Scientist: We start from a nanobody facing a Mycobacterium antitoxin, an Xre/MbcA/ParS-like toxin-binding domain-containing protein, or possibly one domain of it.

Target: MGAAASQGGRVNLLGPGKQQIFDLAKQKMGDQVYQWLVTPQPQWEGMHNATPHGLLESGCPACLNAVLEQVEGMPDGD

Starting nanobody: QVQLQESGGGLVQAGGSLRLSCAASGQTSSIDVTGWFRQAPGKEREFVALIHFAEDVIYYADSVQGRFTISRDNAETTVYLQMNSLKPEDTAVYYCAARPRSHNRFSNDWPYWGQGTQVTVSS

Computed backbone of the complex, before any changes:
Amino acid sequence: MGAAASQGGRVNLLGPGKQQIFDLAKQKMGDQVYQWLVTPQPQWEGMHNATPHGLLESGCPACLNAVLEQVEGMPDGD
Amino acid sequence: QVQLQESGGGLVQAGGSLRLSCAASGQTSSIDVTGWFRQAPGKEREFVALIHFAEDVIYYADSVQGRFTISRDNAETTVYLQMNSLKPEDTAVYYCAARPRSHNRFSNDWPYWGQGTQVTVSS
Repeated sequence: MGAAASQGGRVNLLGPGKQQIFDLAKQKMGDQVYQWLVTPQPQWEGMHNATPHGLLESGCPACLNAVLEQVEGMPDGD
Repeated sequence: QVQLQESGGGLVQAGGSLRLSCAASGQTSSIDVTGWFRQAPGKEREFVALIHFAEDVIYYADSVQGRFTISRDNAETTVYLQMNSLKPEDTAVYYCAARPRSHNRFSNDWPYWGQGTQVTVSS
């Protein structure tokens, strides 16, 4: 990802890859994205430690889409 | 309540190394993430690194990747930032920050901050 994260940016026919999702989140949250990555989310309980980090690193396209949906729902420019 | 105290800053020549420490006191068992930030004069504070204790997840800003290493002691009360291959661009006041356990959705705040330690890298 934008920091020490491993590469995973293969072409995603259903949407952007994890780096693109991270970039969008950073645009919306600034440096708070790093805390968000490690903050459990109730709607993901039972999935990859329920964190954006866990879902983005899972190799699971549905998990990436779930994170993308949350990021797209965030207020712009915060 | 958690209190954080940075130490280890100083003056160093480019290419040199420093190790910063962030000692936590108070209700330290409530902390699950510690991070390092820095602020150069006239610039916005920027993220440097974080460590999530329970998951052993570590993130670095791109500008420090491969040069800086975040770690913690066995008692989990002190977090370190080993800074190698220092550049003049690394000159800043370095702050540690901590987040308590059990943050909910949309809670991205860092509620606990240290006072900062100056790092100056001369060319």

How does it sit?

Colleague: The prediction cannot place it reliably, so there are no contacts to describe. Every structure and outcome here is computed, with no affinity measurement behind it. Residues are numbered sequentially along each chain, not by an antibody scheme. The starting design is the current lead, and each variant is made from and compared with whichever design holds that role.

Scientist: What comes of Y59N in the nanobody's CDR2 loop, with R99N and S107Y in CDR3?

Colleague: The combination is predicted to be deleterious. It exchanges an aromatic ring and a positive charge for small amides and enlarges position 107, but neither design has a dependable placement, so contacts cannot explain the loss.

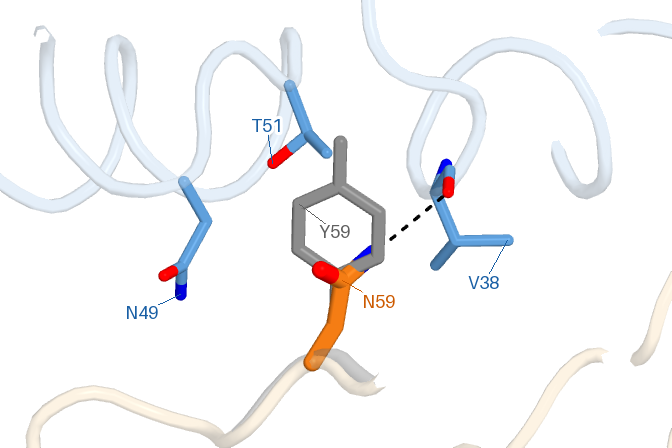
Y59N near target Val38, Asn49 and Thr51, with the old binder overlaid on the new pose (old side chain gray, new orange, target residues blue). Each close-up shows one of several predicted models, with close polar atoms joined by dashes; a bond that most other predictions lack is treated as absent in the text.

Scientist: And R105Q with D109S?

Colleague: That pair is predicted to be neutral. CDR3 gives up a positive and a negative charge, and the nanobody's position stays uncertain.

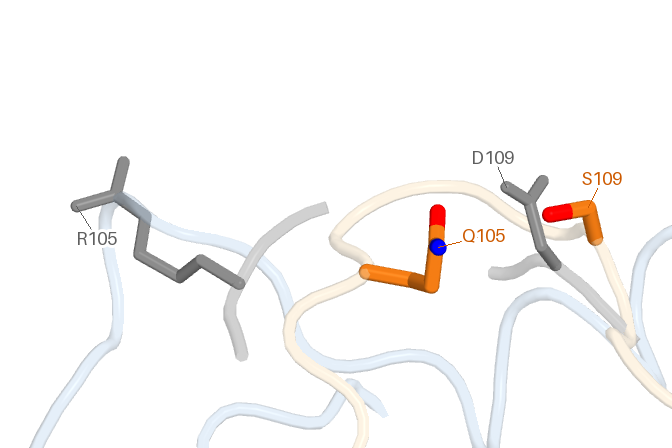
R105Q and D109S in overlay, with no target residue close enough to draw.

Scientist: What about S107V alone?

Colleague: The prediction is neutral. Trading a hydroxyl for a branched hydrophobic group establishes no binding mode.

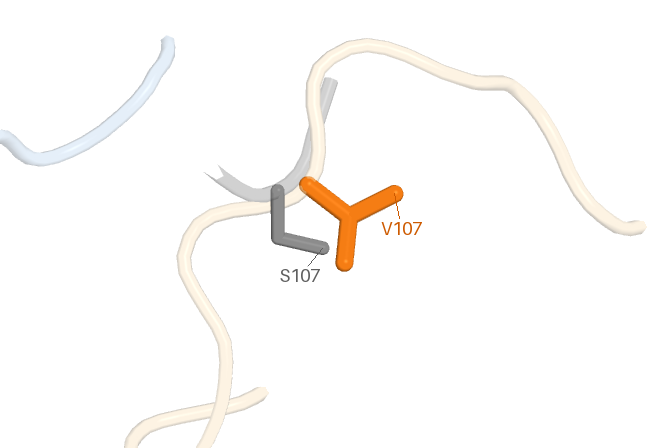
S107V in overlay, with no target residue close enough to draw.

Scientist: How do L50F in CDR2 and N108F in CDR3 fare?

Colleague: Together they are predicted to be deleterious. Both add bulky rings, but without a trustworthy pose I cannot say which is responsible.

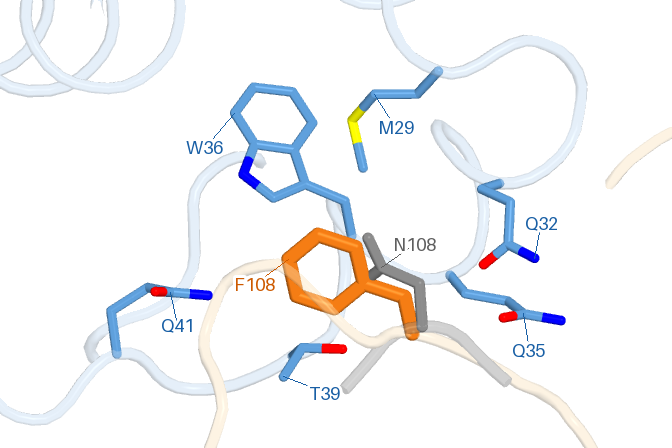
N108F with target residues including Gln35, Trp36 and Thr39.

Scientist: What does S107H do?

Colleague: Like valine, histidine is predicted to be neutral there. Its polar ring leaves the placement unresolved.

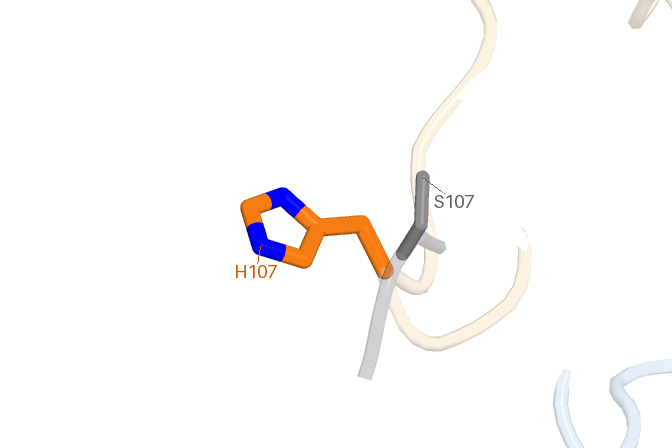
S107H in overlay, with no target residue close enough to draw.

Scientist: And R99S with N104S?

Colleague: These also come out neutral in the prediction. Both CDR3 side chains shrink and a charge disappears, with still no reliable interface.

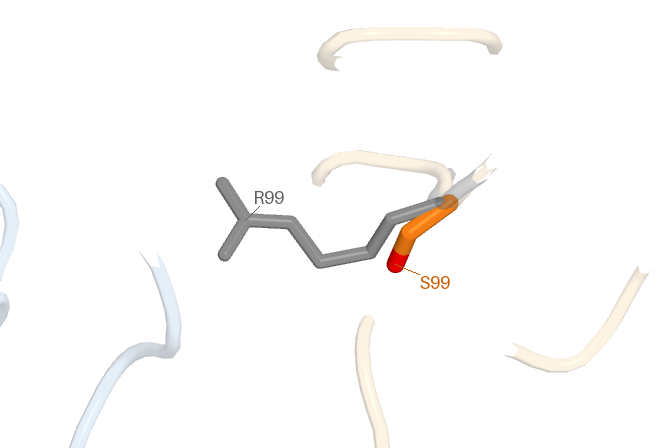
R99S in overlay, with no target residue close enough to draw.

Scientist: What happens with Y59W, H103F and S107M?

Colleague: The predicted effect is deleterious. All three make the loops more hydrophobic, yet the nanobody finds no clear site, and the cause remains open.

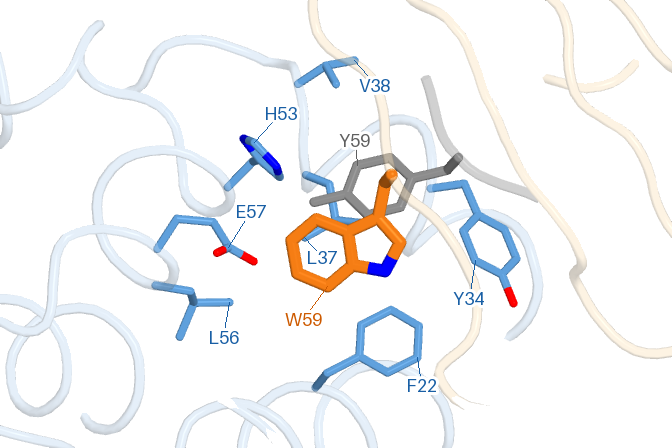
Y59W with target residues including Tyr34, Leu37, Val38 and His53.

Scientist: How about Y59R, N104S and D109N?

Colleague: This variant is predicted to be deleterious. It makes the nanobody more positive, but the pose is too uncertain to blame charge.

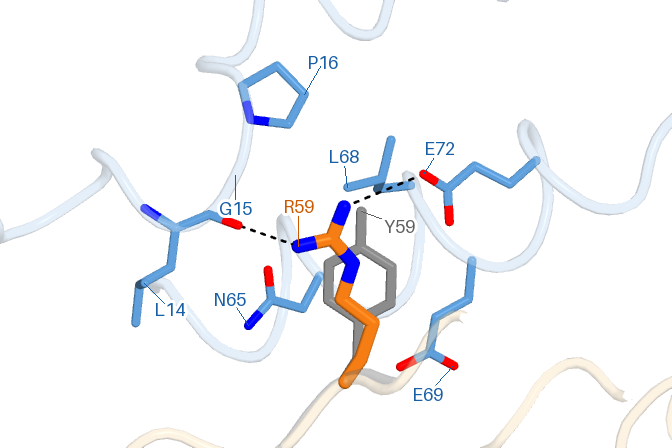
Y59R in overlay, with target residues including Leu68, Glu69 and Glu72.

Scientist: And Y59H, N108W and D109I?

Colleague: Again deleterious, by the prediction, with no dependable contacts. Every variant replacing the nanobody's Tyr59 has lost ground so far, though always alongside other replacements. The starting design remains the current lead.

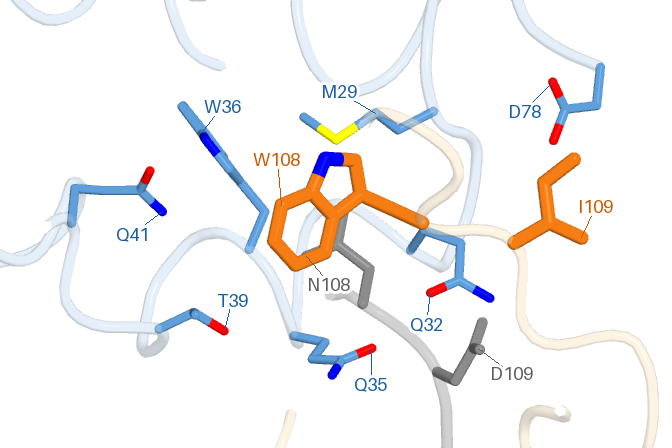
N108W and D109I with target residues including Gln35, Trp36 and Asp78.

Scientist: What follows from H52V in CDR2, with F106Y and S107T in CDR3?

Colleague: They are predicted to be beneficial, and this variant becomes the current lead. A credible pose emerges. The nanobody's Val52 rests against the target's Val38, a natural hydrophobic pairing. Its Tyr106 lies along the target's Pro40, Gln41 and Pro42 and hydrogen-bonds to Glu45, something a phenylalanine side chain cannot do. The nanobody's Thr107 only grazes the target's Thr39. No replacement is isolated, so the credit belongs to the group.

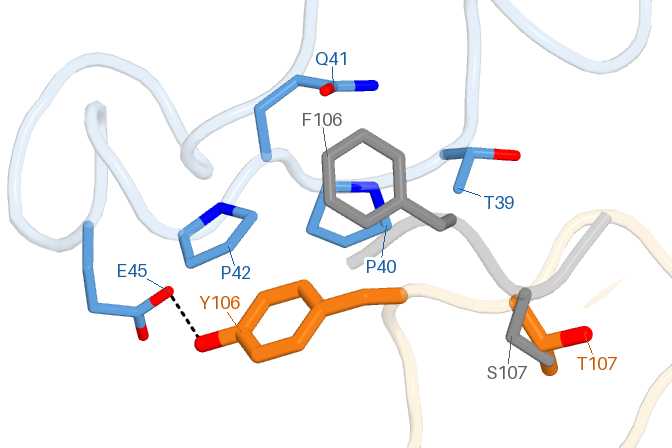
F106Y and S107T in overlay, with target Thr39, Pro40, Gln41, Pro42 and Glu45.

Scientist: What does N108D do on that background?

Colleague: It is predicted to be beneficial and joins the current lead. The nanobody's Asn108 leans on the target's Gln35, whereas Asp108 makes a backbone hydrogen bond with it. The nanobody's Tyr106 also gains a backbone hydrogen bond to Gln35 and contact with the target's Thr39. No salt bridge appears, so I infer that aspartate helps by reseating CDR3 against this helix.

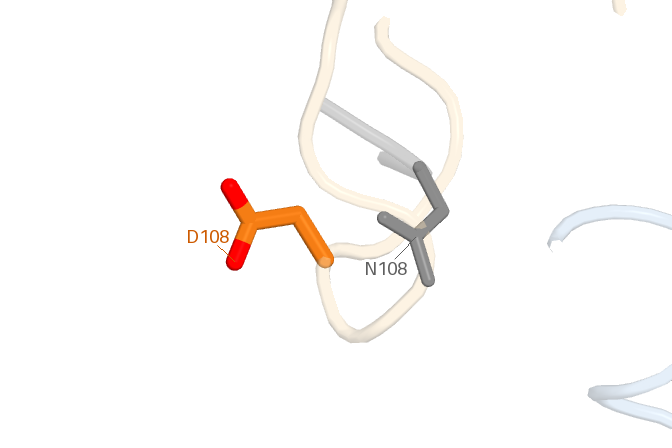
N108D in overlay, with no target residue close enough to draw.

Scientist: What about R101W with Y106M, both in CDR3?

Colleague: The pair is predicted to be strongly deleterious. The nanobody's Arg101 touches the target's Pro40, and tryptophan extends that to Val38, Asn49 and Thr51. However, Tyr106 in the current lead nestles against the target's Met29, Gln35, Trp36 and Thr39, while methionine reaches only Gln41.

Elsewhere, the nanobody's Val52 moves from the target's Val38 to His53, and its framework Phe47 loses the target's Asp31. Its Phe37 and Tyr60 pick up the target's Gln35 and Tyr34, respectively. The interface seems to shift, and the new contacts do not make up for the old.

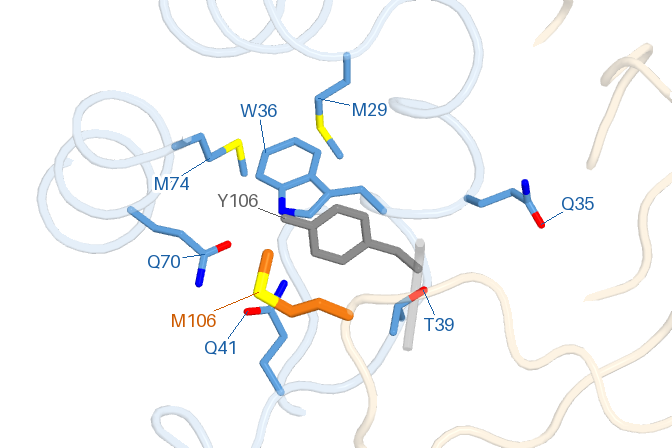
Y106M with target residues including Met29, Gln35, Trp36, Thr39 and Gln41.

Scientist: And Y106R by itself?

Colleague: Arginine is predicted to be deleterious there. It keeps no steady hold on the target, giving up tyrosine's packing and its backbone hydrogen bond, and the nanobody's Asp108 also loses its bond to the target's Gln35. A flat ring probably suits the partly hydrophobic patch around the target's Met29 and Trp36 better than a flexible, charged chain.

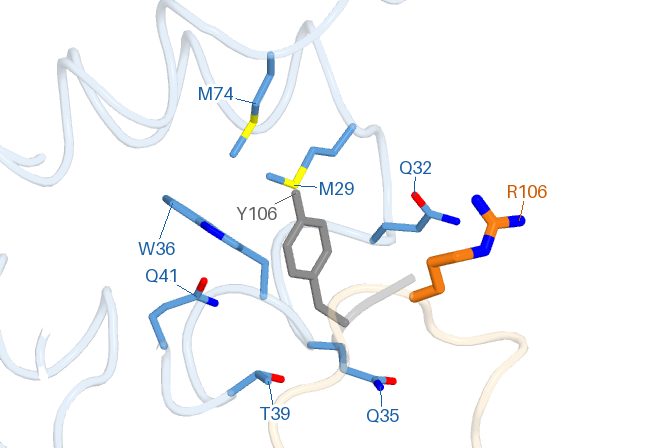
Y106R with target residues including Met29, Gln35, Trp36 and Thr39.

Scientist: How do V57L and Y59N in CDR2 fare with R99T in CDR3?

Colleague: The prediction is strongly deleterious, and the pose is no longer reliable. In the current lead, the nanobody's Val57 touches the target's His53, and its Arg99 hydrogen-bonds to the target's Gln35. Its Tyr59 covers the target's Tyr34, Leu37, Val38 and His53, also hydrogen-bonding to that histidine. Asparagine is probably too small and polar to cover that surface, though the other replacements may contribute.

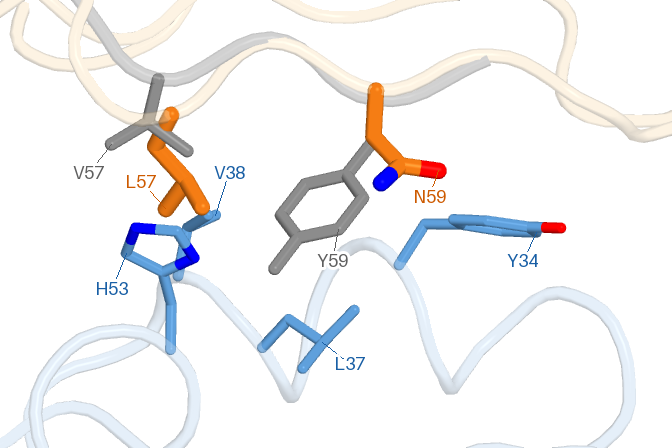
Y59N and V57L laid onto the earlier pose, with target Tyr34, Leu37, Val38 and His53.

Scientist: What about Y59R, Y106L and D108K?

Colleague: That set is predicted to be strongly deleterious too, leaving no clear placement. It removes both tyrosine rings from their patches and reverses the charge at position 108, beside the target's Gln35. With CDR2 and CDR3 disturbed at once, their shares cannot be separated.

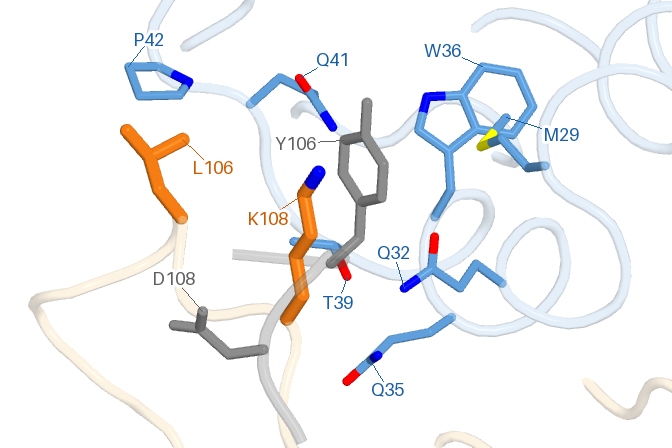
Y106L and D108K laid onto the earlier pose, with target residues including Met29, Gln35 and Trp36.

Scientist: And R99L with N104R?

Colleague: These are predicted to be beneficial, and both enter the current lead. The nanobody's Leu99 gives up arginine's hydrogen bond to the target's Gln35 and only brushes it. At position 104, asparagine skims the target's Thr39, Pro40 and Pro42, whereas arginine settles against Pro40, plausibly using its long aliphatic stem. A backbone hydrogen bond to Gln35 also passes from the nanobody's Tyr106 to its Arg105. Either replacement could drive the gain, but the Arg99 bond is evidently dispensable here.

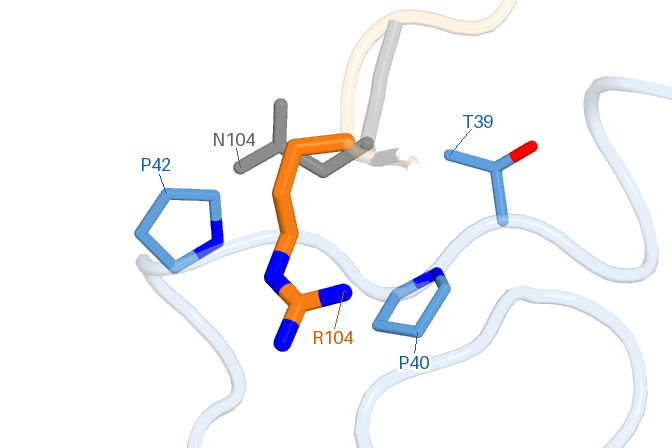
N104R with target Thr39, Pro40 and Pro42.

Scientist: What is the effect of L50Q alone?

Colleague: It is predicted to be strongly deleterious. The nanobody's Leu50 sits against the target's Tyr34 and Val38, and with glutamine the whole placement becomes doubtful. The likely reason is that a polar amide fits poorly against this hydrophobic surface, where it would shed water without finding good hydrogen-bond partners.

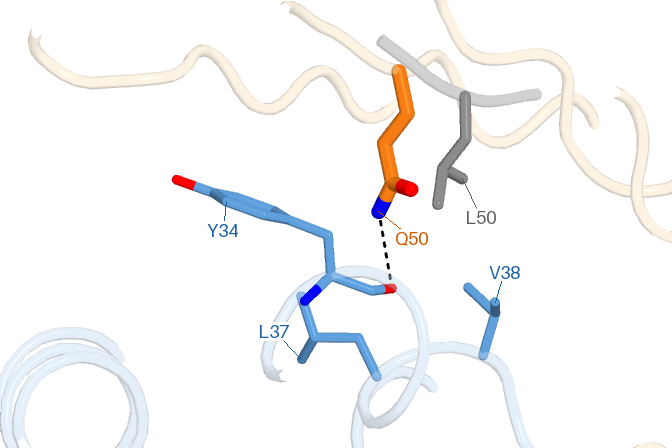
L50Q with target Tyr34, Leu37 and Val38.

Scientist: How about E55D, Y59N and Y106P?

Colleague: A strongly deleterious result is predicted, with no dependable pose. The nanobody's Glu55, in CDR2, touches and hydrogen-bonds to the target's Asn49, and the shorter aspartate may not reach. Both tyrosines' broad contacts also go, and proline constrains the CDR3 backbone. Any of these could matter.

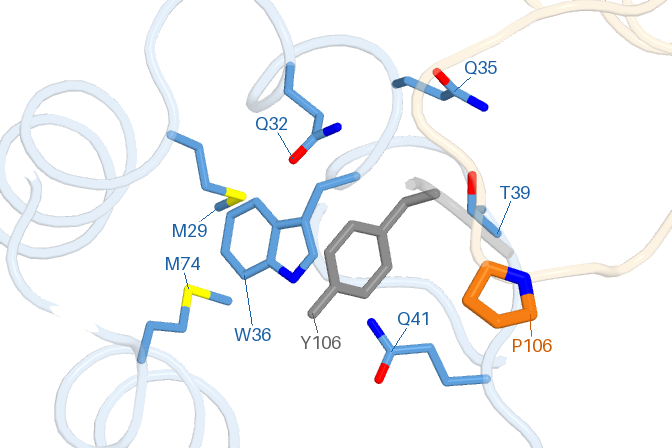
Y106P laid onto the earlier pose, with target residues including Met29, Gln35, Trp36 and Thr39.

Scientist: And V57S, H103N and R104K?

Colleague: They are predicted to be strongly deleterious, although each change looks modest. The nanobody's Ser57 exchanges valine's packing against the target's His53 for a hydrogen bond. Its His103 touches and hydrogen-bonds to the target's Thr39, while asparagine merely grazes Pro40. Lys104 keeps arginine's charge but loses its hold on that proline.

The nanobody's Asp62 gains a salt bridge with the target's Lys26, yet its Val52 and Tyr59 both lose the target's Val38. The new polar links apparently cannot compensate for the lost packing.

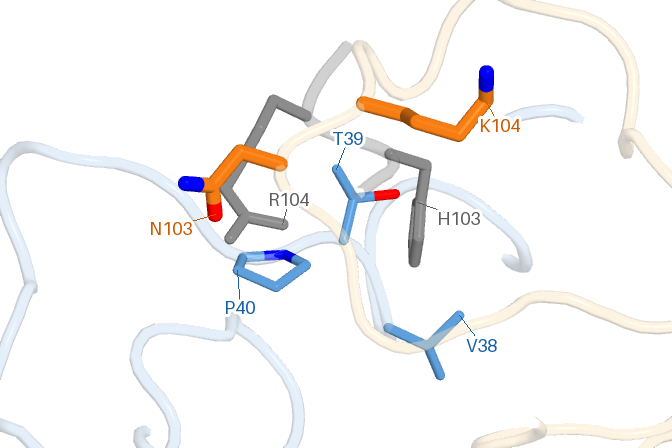
H103N and R104K with target Val38, Thr39 and Pro40.

Scientist: Which design is best overall?

Colleague: The current lead, carrying H52V, R99L, N104R, F106Y, S107T and N108D. It is predicted to be far better than the start, with moderate confidence in its interface.

Final nanobody: QVQLQESGGGLVQAGGSLRLSCAASGQTSSIDVTGWFRQAPGKEREFVALIVFAEDVIYYADSVQGRFTISRDNAETTVYLQMNSLKPEDTAVYYCAALPRSHRRYTDDWPYWGQGTQVTVSS

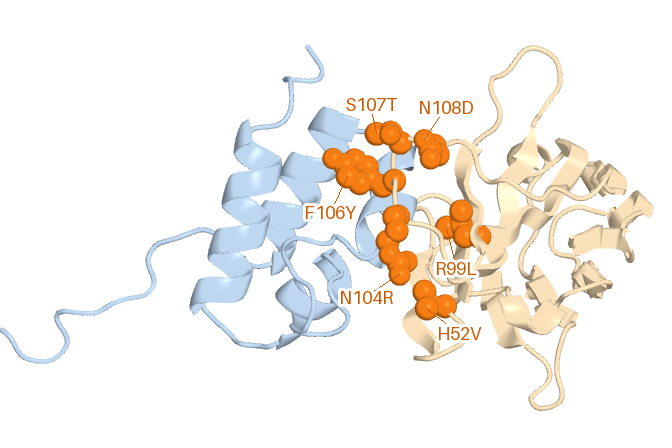
The final complex, with the target pale blue, the nanobody pale orange and side chains that differ from the start as orange spheres.

Scientist: So what does this target want from a binder?

Colleague: The predictions favor hydrophobic cover over the target's Tyr34, Leu37, Val38 and His53. The nanobody supplies it through Leu50, Val52, Val57 and Tyr59, whose hydroxyl can also hydrogen-bond. At the edges, its Phe47 meets the target's Asp31 and Tyr34, and its Glu55 reaches the target's Asn49.

In CDR3, they favor tyrosine at 106 against the target's Met29, Gln35, Trp36 and Thr39. The target's Gln35 is a hydrogen-bonding hub for the nanobody's Arg105, Asp108 and Trp110, while the nanobody's His103 and Arg104 hold the target's Thr39 and Pro40.

Single replacements give the clearest guidance: keep leucine rather than glutamine at 50, tyrosine rather than arginine at 106, and aspartate rather than asparagine at 108. The case for Tyr59 is consistent but rests on combined replacements. Overall, the predictions argue against removing either tyrosine or trading close hydrophobic packing for scattered polar contacts.